# Nanobody replacements at an FAD dependent oxidoreductase interface

A leucine on one helix of the target lies where the nanobody's CDR1 and CDR2 loops converge, amid a largely hydrophobic surface. The target is an FAD dependent oxidoreductase from Geodermatophilaceae, possibly a single domain of it. All structures and outcomes here are computed rather than measured, and real binding may differ.

Target sequence: MTSVGIPRSTDVVVVGGGATGSAAAWWLARRGVGVVLLERVGPGYRPGTPRGRVDPALVAEGRRLWAELGQEAGQQMDPGTAVTVLQDAAAAHGAVIGHHRRVTAVLPDGDGVRARQAAGADVHARVAVVTAGDRTPALLGPGFLLPDRVSPVVLRRVVVGPAGGCGLVGAPAVGRVLADLALGQPGIPVPALTA

Starting nanobody (VHH): QVQLQESGGGLVQAGGSLRLSCAASGSIFSILIVGWYRQAPGKQRELVAHSVLEYFINYADSVKGRFTISRDNAKNTVYLQMNSLKPEDTAVYYCNALILPLGRGGDQYWGQGTQVTVSS

Co-folded model of the target and the binder:
């Protein structure tokens, strides 16, 4: 796959195409936000196992959202299928999905950010959503510390998804959280939002 | 314009309970993040409880099991239920919220604070 299809700039860049990153891209695209998702490998992402207790409200909301996507949610969901469904839904709303695009750093860039790729041009954005799990410190720099693997972290113009993952069933709900946090950052064009 | 207002502070004996409220007014799409902070005289402000929407809730070790954060999205209000209060919980309590208003980008807001005094 060539780099010719990846825009040089967007509103939000999503780094990591697992289930939560793909869900975040889906929600952002649904809301009319320009989105580029960059995933290091091809389809077939295997999600991390959540640690600690499972929030029943997160599971319930995830099941409802999977039903909107035409999927029957359960612990036996195929991870590759789940990611493909989310990425296809995001792309149907205009998100650009880039496989085999390894991001090596997420860096400040004026009043926004840039995602530096191992090969190809930087992608410039207003905000980054980083769902790279254990690779996150390598992307954000040596001083970055993830104090809680099960909660998102918000930095200036960077939203970091839970490092330990959230499981497939909850991913659409977590993706909505990450998308909303990204919209909460300054400078993103925000379409009229309704309740 | 969006504003936050805390309420529910007061004087209570050790072992007692209080419920703090943080009401957001204005045209609000979502209250994204809420943090309850406290500051005792001569001390730095510290995070007590943190909520990302209704799903991701964390507490300072000193209050785990005694304090509970909750929210009523229909009223745009966030609560801190404080049980088994101790004199060391005495402080001014502040809410901080990342709020996404209807029709524009999000921002952080602080309330003015409410005093909690726990007598021994």
């Amino acid at each position: 796959m060539t780099s010719v299809g990846i825009p040089r700039s967007t509103d939000v860049v999503v780094v990591g195409g697992g289930a939560t990153g793909s869900a975040a891209a889906w929600w952002l695209a649904r809301r009319g936000v320009g989105v580029v998702l960059l995933e290091r490998v091809g389809p077939g992402y295997r999600p991390g196992t959540p640690r600690g207790r499972v929030d029943p409200a997160l599971v319930a909301e995830g099941r409802r959202l999977w039903a909107e996507l035409g999927q029957e949610a359960g612990q036996q969901m195929d991870p590759g299928t789940a990611v493909t469904v989310l990425q296809d839904a995001a792309a149907a709303h205009g998100a650009v999905i880039g496989h085999h695009r390894r991001v090596t750093a997420v860096l400040p860039d004026g009043d926004g950010v840039r995602a530096r790729q191992a090969a190809g041009a930087d992608v410039h954005a207003r905000v980054a959503v980083v769902t790279a799990g254990d690779r996150t410190p390598a992307l954000l720099g040596p001083g970055f510390l993830l104090p809680d693997r099960v909660s998102p972290v918000v930095l200036r113009r960077v939203v970091v998804g839970p490092a330990g993952g959230c499981g497939l069933v909850g991913a659409p709900a977590v993706g909505r959280v990450l998308a909303d946090l990204a919209l909460g950052q300054p400078g993103i064009p925000v379409p009229a939002l309704t309740a | 314009q969006v504003q936050l207002q805390e309420s529910g502070g007061g004087l209570v004996q050790a072992g007692g309970s209080l419920r703090l409220s943080c009401a957001a007014s204005g045209s609000i799409f979502s209250i994204l993040i809420v943090g309850w902070y406290r500051q005792a005289p001569g001390k730095q402000r510290e995070l007590v409880a943190h909520s990302v929407l209704e799903y991701f809730i964390n507490y300072a070790d000193s209050v785990k099991g005694r304090f509970t954060i909750s929210r009523d999205n229909a009223k745009n209000t966030v609560y801190l239920q404080m049980n088994s209060l101790k004199p060391e919980d005495t402080a001014v309590y502040y809410c901080n919220a990342l709020i996404l208003p209807l029709g524009r980008g999000g921002d952080q807001y602080w309330g003015q604070g409410t005093q909690v005094t726990v007598s021994s």

Numbering is sequential along each chain and follows no antibody scheme. That leucine, target Leu181, meets binder Leu32, Ile33 and Val52. On one side, binder Tyr55 and Phe56 gather around target Val177; on the other, binder Phe29 and Leu100 rest against target Leu193. Each step alters the best binder so far, called the parent sequence.

## Step 1: p.Phe29Ser and p.Asn58Thr

The predicted effect of p.Phe29Ser with p.Asn58Thr is negative, and neither is kept. In CDR1, serine gives up the ring's packing against target Leu193 and Thr194, while Thr58 in CDR2 gains a hydrogen bond to target Ser151. The lost hydrophobic contact probably outweighs that bond.

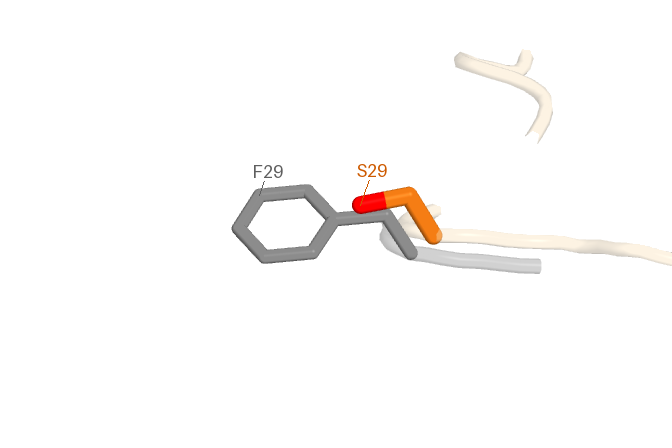
With old side chains gray, new ones orange and target residues blue in close-ups, p.Phe29Ser shows the old binder laid onto the new pose, with no target residue near enough to draw. Dashes in these pictures mark polar contacts in a single prediction; the text follows the consensus of the predictions, so the two can differ.

## Step 2: p.Ile33Glu and p.Phe56Tyr

With p.Ile33Glu and p.Phe56Tyr, the modelled interface improves, and both enter the parent sequence. Glu33 in CDR1 still touches target Val154 but leaves Leu181. Tyr56 in CDR2 keeps a ring against the target's Val150 to Pro152 loop, trading Val174 and Val177 for Leu58. These contacts do not clearly explain the gain, and neither replacement can be credited alone.

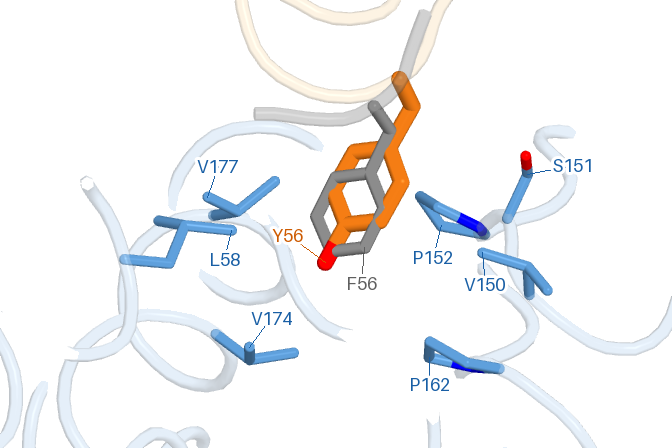
The p.Phe56Tyr replacement among target Leu58, Val150, Pro152, Val174 and Val177.

## Step 3: p.Tyr55Arg and p.Tyr56Ile

Together, p.Tyr55Arg and p.Tyr56Ile are expected to hurt greatly and are dropped. In the parent sequence, Tyr55 lies against target Asp55, Ala57, Leu58 and Val177, while Tyr56 covers the target's Pro152 loop. The variant cannot be placed reliably, perhaps because a charged chain and a branched one substitute poorly for flat rings.

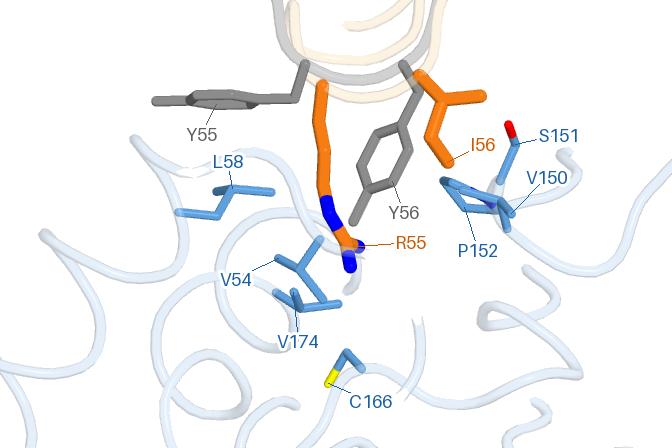
The p.Tyr55Arg and p.Tyr56Ile variant laid onto the earlier pose, near target Leu58, Pro152 and Val174.

## Step 4: p.Phe29Leu and p.Leu32Thr

Predicted affinity is much lower with p.Phe29Leu and p.Leu32Thr, so the parent sequence stands. Binder Phe29 normally meets target Leu193 and Thr194, and binder Leu32 meets target Asp180 and Leu181. No dependable pose emerges, though shrinking both side chains plausibly strips CDR1 of hydrophobic surface.

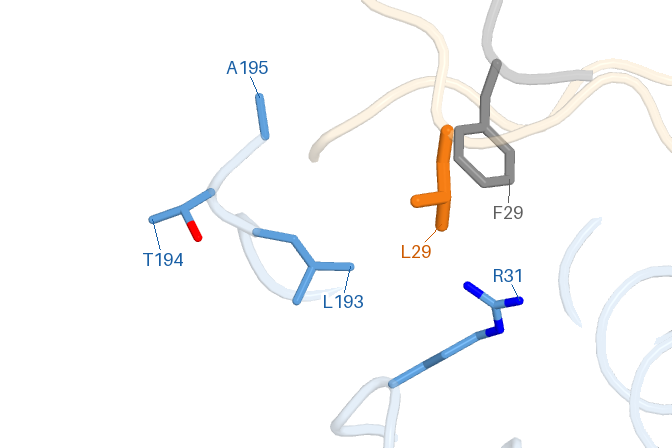
The p.Phe29Leu replacement beside target Arg31, Leu193 and Thr194.

## Step 5: p.Leu32Val

On its own, p.Leu32Val makes the modelled interface deteriorate and is not retained. Valine still touches target Asp180 and Leu181, and binder Phe29 and Val52 even gain contacts with target Arg31 and Val177, respectively. The contacts leave the loss unexplained; leucine's longer reach may simply fit the helix better.

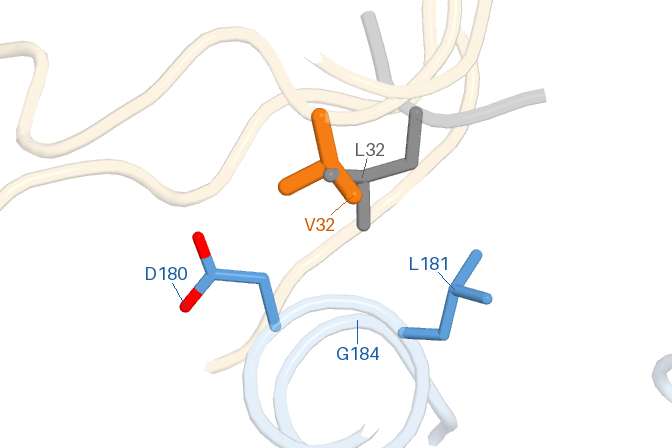
The p.Leu32Val replacement facing target Asp180, Leu181 and Gly184.

## Step 6: p.Tyr56Gln and p.Gly103Arg

Combining p.Tyr56Gln with p.Gly103Arg has a strongly negative predicted effect, and both are discarded. Glutamine removes the ring lying on target Leu58 and the Pro152 loop, while arginine adds bulk where CDR3 grazes target Val190, Ala192 and Leu193. Either could be responsible, and the new pose is too uncertain to interpret.

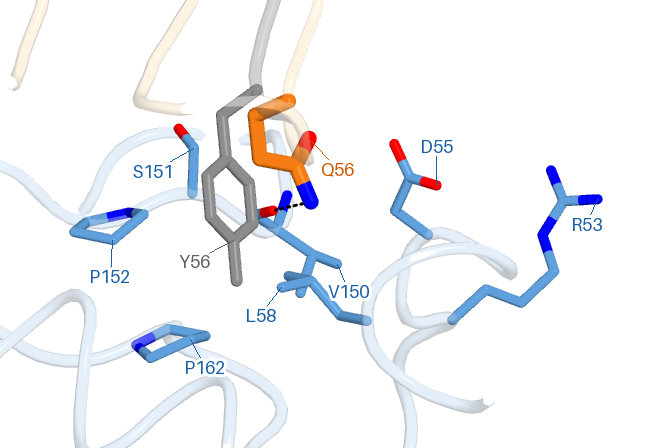
The p.Tyr56Gln replacement near target Leu58, Val150, Ser151 and Pro152.

## Step 7: p.Leu100Val and p.Gly106Ser

The modelled interface deteriorates sharply under p.Leu100Val and p.Gly106Ser, leaving the parent sequence unchanged. In CDR3, Leu100 bridges target Leu183 and Leu193, and Gly106 shares a backbone hydrogen bond with target Leu183. The variant has no trustworthy placement; shorter reach or reduced backbone freedom could be the cause.

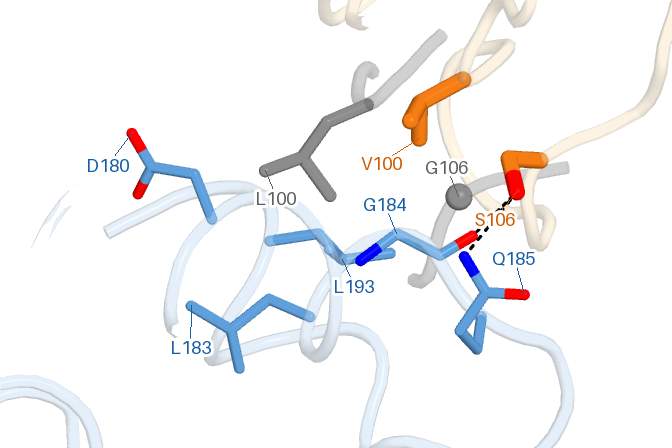
The p.Leu100Val and p.Gly106Ser replacements near target Asp180, Leu183, Gly184 and Leu193.

## Step 8: p.Phe29Leu

Alone, p.Phe29Leu gives much lower predicted affinity, so Phe29 stays. Leucine keeps contact with target Leu193 but loses Thr194, suggesting that hydrophobicity without the ring is insufficient. Size is not the whole explanation, since the smaller serine costs less in step 1, albeit in another background and with a partner replacement.

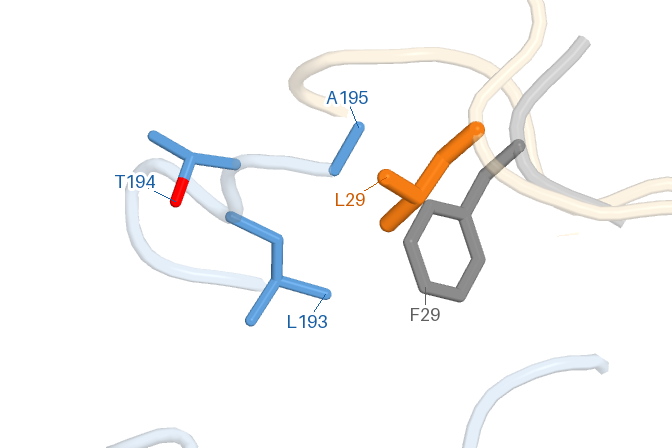
The p.Phe29Leu replacement against target Leu193, Thr194 and Ala195.

## Step 9: p.Leu102Met and p.Gly103Met

The predicted effect of p.Leu102Met with p.Gly103Met is roughly neutral, and the parent sequence is retained. Met102 exchanges packing on target Thr194 for a backbone hydrogen bond to Leu193, while Met103 settles against target Ala192. This part of CDR3 seems to accept longer side chains without net benefit.

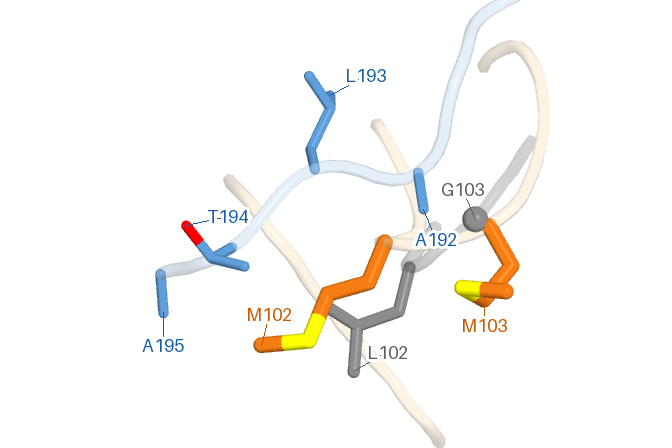
The p.Leu102Met and p.Gly103Met replacements along target Ala192 to Ala195.

## Step 10: p.Tyr56Gly and p.Gly106Ser

The pair p.Tyr56Gly and p.Gly106Ser is expected to hurt severely and is set aside. One removes the side chain covering the target's Pro152 loop, and the other alters the glycine hydrogen-bonded to target Leu183. Their contributions cannot be separated, and no reliable complex is predicted.

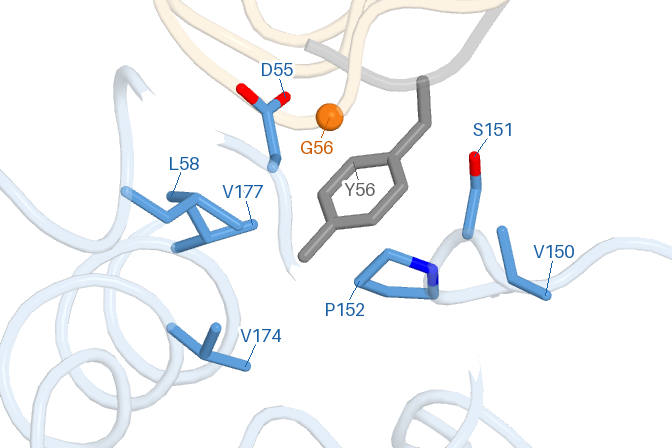
The p.Tyr56Gly replacement amid target Leu58, Val150, Pro152 and Val177.

## Step 11: p.Leu53Ser and p.Arg104Gly

Predicted affinity is higher with p.Leu53Ser and p.Arg104Gly, and both are carried forward. Ser53 in CDR2 still touches target Val177. Gly104 in CDR3 brushes target Val190 and Leu193, where arginine has no lasting contact. Binder Tyr56 and Leu98 lose packing on target Leu58 and Gly184, respectively, so the contacts explain little. A more flexible CDR3 is one possible reason.

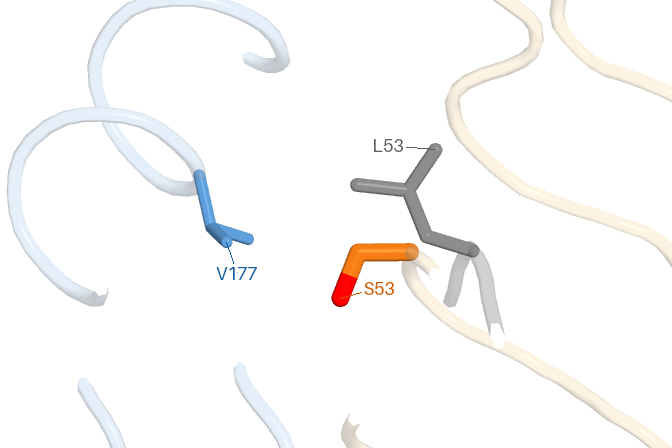
The p.Leu53Ser replacement next to target Val177.

## Step 12: p.Tyr56Trp

The single replacement p.Tyr56Trp has a positive predicted effect and joins the parent sequence. Tryptophan retains target Val150, Ser151, Pro152 and Pro162 and adds Val174 and Val177, so its larger ring probably fills this hydrophobic hollow better. Elsewhere, backbone hydrogen bonds appear from binder Gly103 to target Val190 and Leu193, and from binder Gly105 to target Ile188. These may contribute too, although binder Phe29 loses target Thr194.

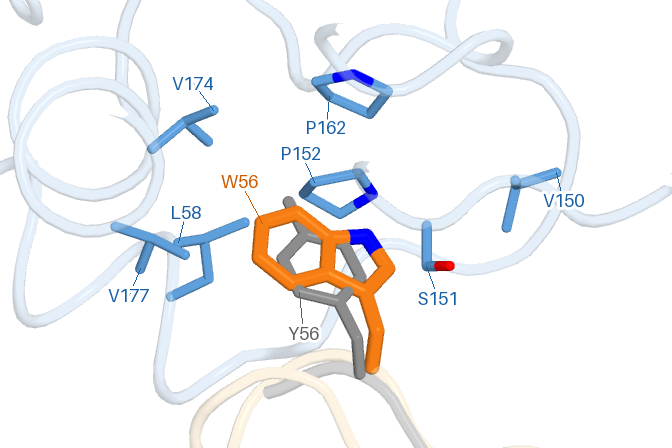
The p.Tyr56Trp replacement among target Val150, Pro152, Pro162, Val174 and Val177.

## Step 13: p.Trp56Phe and p.Pro101Leu

With p.Trp56Phe and p.Pro101Leu, predicted affinity is about the same, and neither is adopted. Phe56 loses target Val150 and Val177, while Leu101, like proline, only skims target Leu193. Binder Gly105 loses its hydrogen bond, but binder Asn58 gains one to target Ser151, and binder Tyr55 and Leu100 reach target Glu61 and Asp180, respectively. These shifts may cancel out.

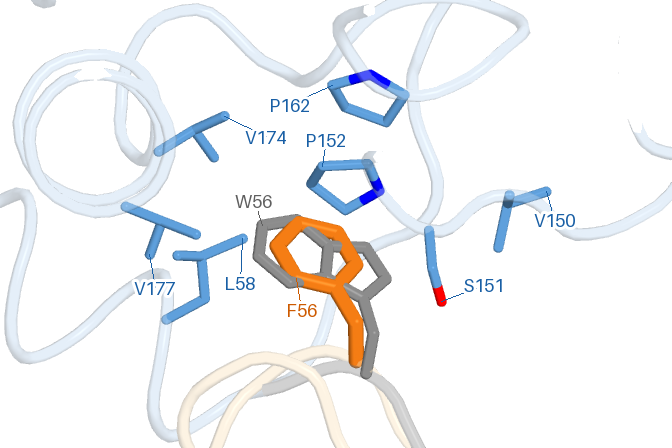
The p.Trp56Phe replacement beside target Ser151, Pro152, Pro162 and Val174.

## Step 14: p.Phe29Leu and p.Leu102Arg

Introducing p.Phe29Leu with p.Leu102Arg makes the modelled interface deteriorate markedly, and both are dropped. Leu29 keeps target Leu193 but loses Arg31. Arg102 gains a backbone hydrogen bond to target Thr194, yet those from binder Gly103 and Gly105 vanish. Given step 8, losing the ring may be enough to explain this.

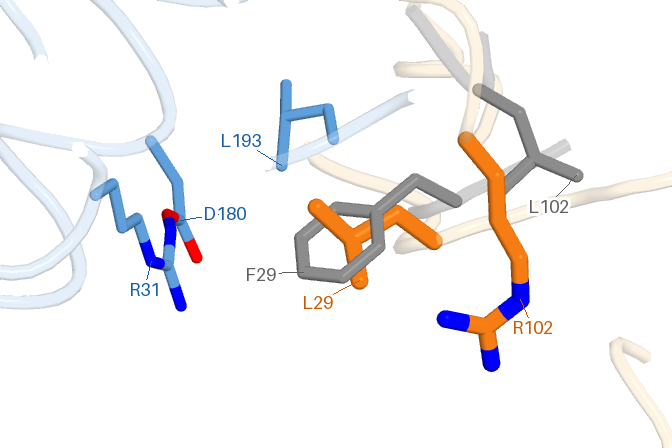
The p.Phe29Leu and p.Leu102Arg replacements near target Arg31, Asp180 and Leu193.

## Step 15: p.Gly106Lys

The predicted effect of p.Gly106Lys is strongly negative, so glycine remains. It lightly touches target Leu183 to Pro186, where a helix gives way to a loop. The lysine variant has no credible pose, which suggests too little room for a side chain or a backbone shape that needs glycine.

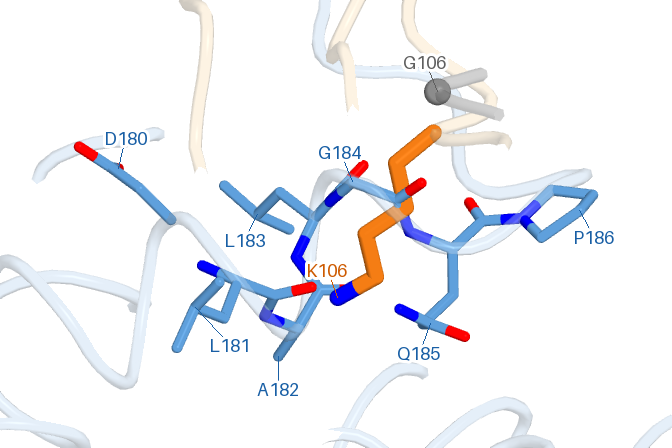
The p.Gly106Lys variant laid onto the earlier pose, beside target Asp180 to Pro186.

## Step 16: p.Glu54Asn

The replacement p.Glu54Asn is expected to make little difference, and the parent sequence holds. Either side chain only grazes target Asp55, while binder Leu98 regains target Gly184. Removing a negative charge near that aspartate brings no evident gain, probably because this CDR2 position is peripheral.

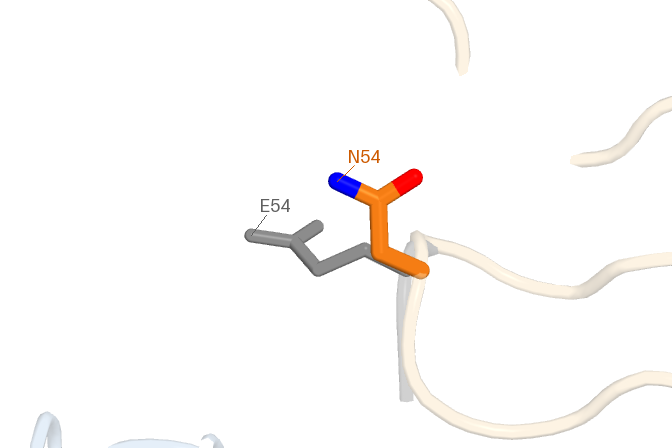
The p.Glu54Asn replacement, with no target residue close enough to show.

## Step 17: p.Leu32Tyr and p.Gly105Glu

Under p.Leu32Tyr and p.Gly105Glu, predicted affinity is far lower, and neither is kept. Tyrosine may crowd target Asp180 and Leu181, where leucine fits, and glutamate may disturb the glycine's backbone hydrogen bond to target Ile188. Without a dependable pose, both ideas remain conjecture.

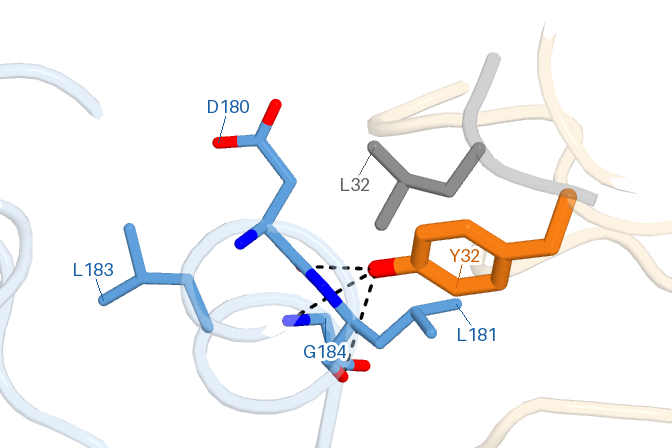
The p.Leu32Tyr replacement against target Asp180, Leu181, Leu183 and Gly184.

## Step 18: p.Ser53Asp and p.Gly106Tyr

Pairing p.Ser53Asp with p.Gly106Tyr is expected to hurt greatly, and the parent sequence stands. Aspartate brings charge to a position touching hydrophobic target Val177, and tyrosine brings bulk beside target Leu183 to Pro186. The variant's placement is uncertain, but step 15 suggests that losing Gly106 could suffice.

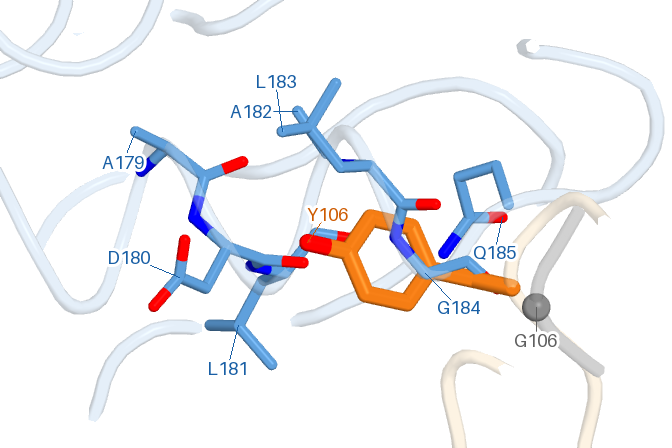
The p.Gly106Tyr replacement laid onto the earlier pose, near target Ala179 to Gln185.

## The resulting design: p.Ile33Glu, p.Leu53Ser, p.Phe56Trp and p.Arg104Gly

The best design is the one from step 12. Its interface is modelled with confidence and is predicted to be far better than the starting one.

Final sequence: QVQLQESGGGLVQAGGSLRLSCAASGSIFSILEVGWYRQAPGKQRELVAHSVSEYWINYADSVKGRFTISRDNAKNTVYLQMNSLKPEDTAVYYCNALILPLGGGGDQYWGQGTQVTVSS

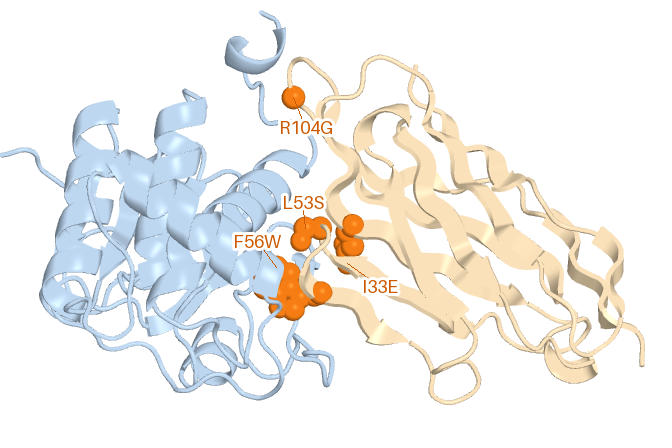
The whole final complex, with the target pale blue, the binder pale orange and side chains that differ from the start as orange spheres.

The predictions favor aromatic anchors on both sides of the site. Binder position 29 prefers phenylalanine against target Arg31 and Leu193. Position 56 suits a ring between the target's Pro152 loop and Val174: tryptophan improves on tyrosine, while phenylalanine does about as well as tryptophan when paired with Leu101. Binder Leu32 is preferred over valine on target Asp180 and Leu181. Binder Val52, Tyr55 and Leu100 complete the hydrophobic surface, though none is tested alone.

In CDR3, the predictions favor a glycine-rich stretch that lies close to the target, with backbone hydrogen bonds from Gly103, Gly105 and Asp107. Binder Glu33, Ser53 and Gly104 come from favorable pairs, so their individual worth is unknown, and positions 54, 101 and 102 appear tolerant. The predictions argue against giving up the rings at 29 or 56, shortening Leu32, or adding a side chain at Gly106.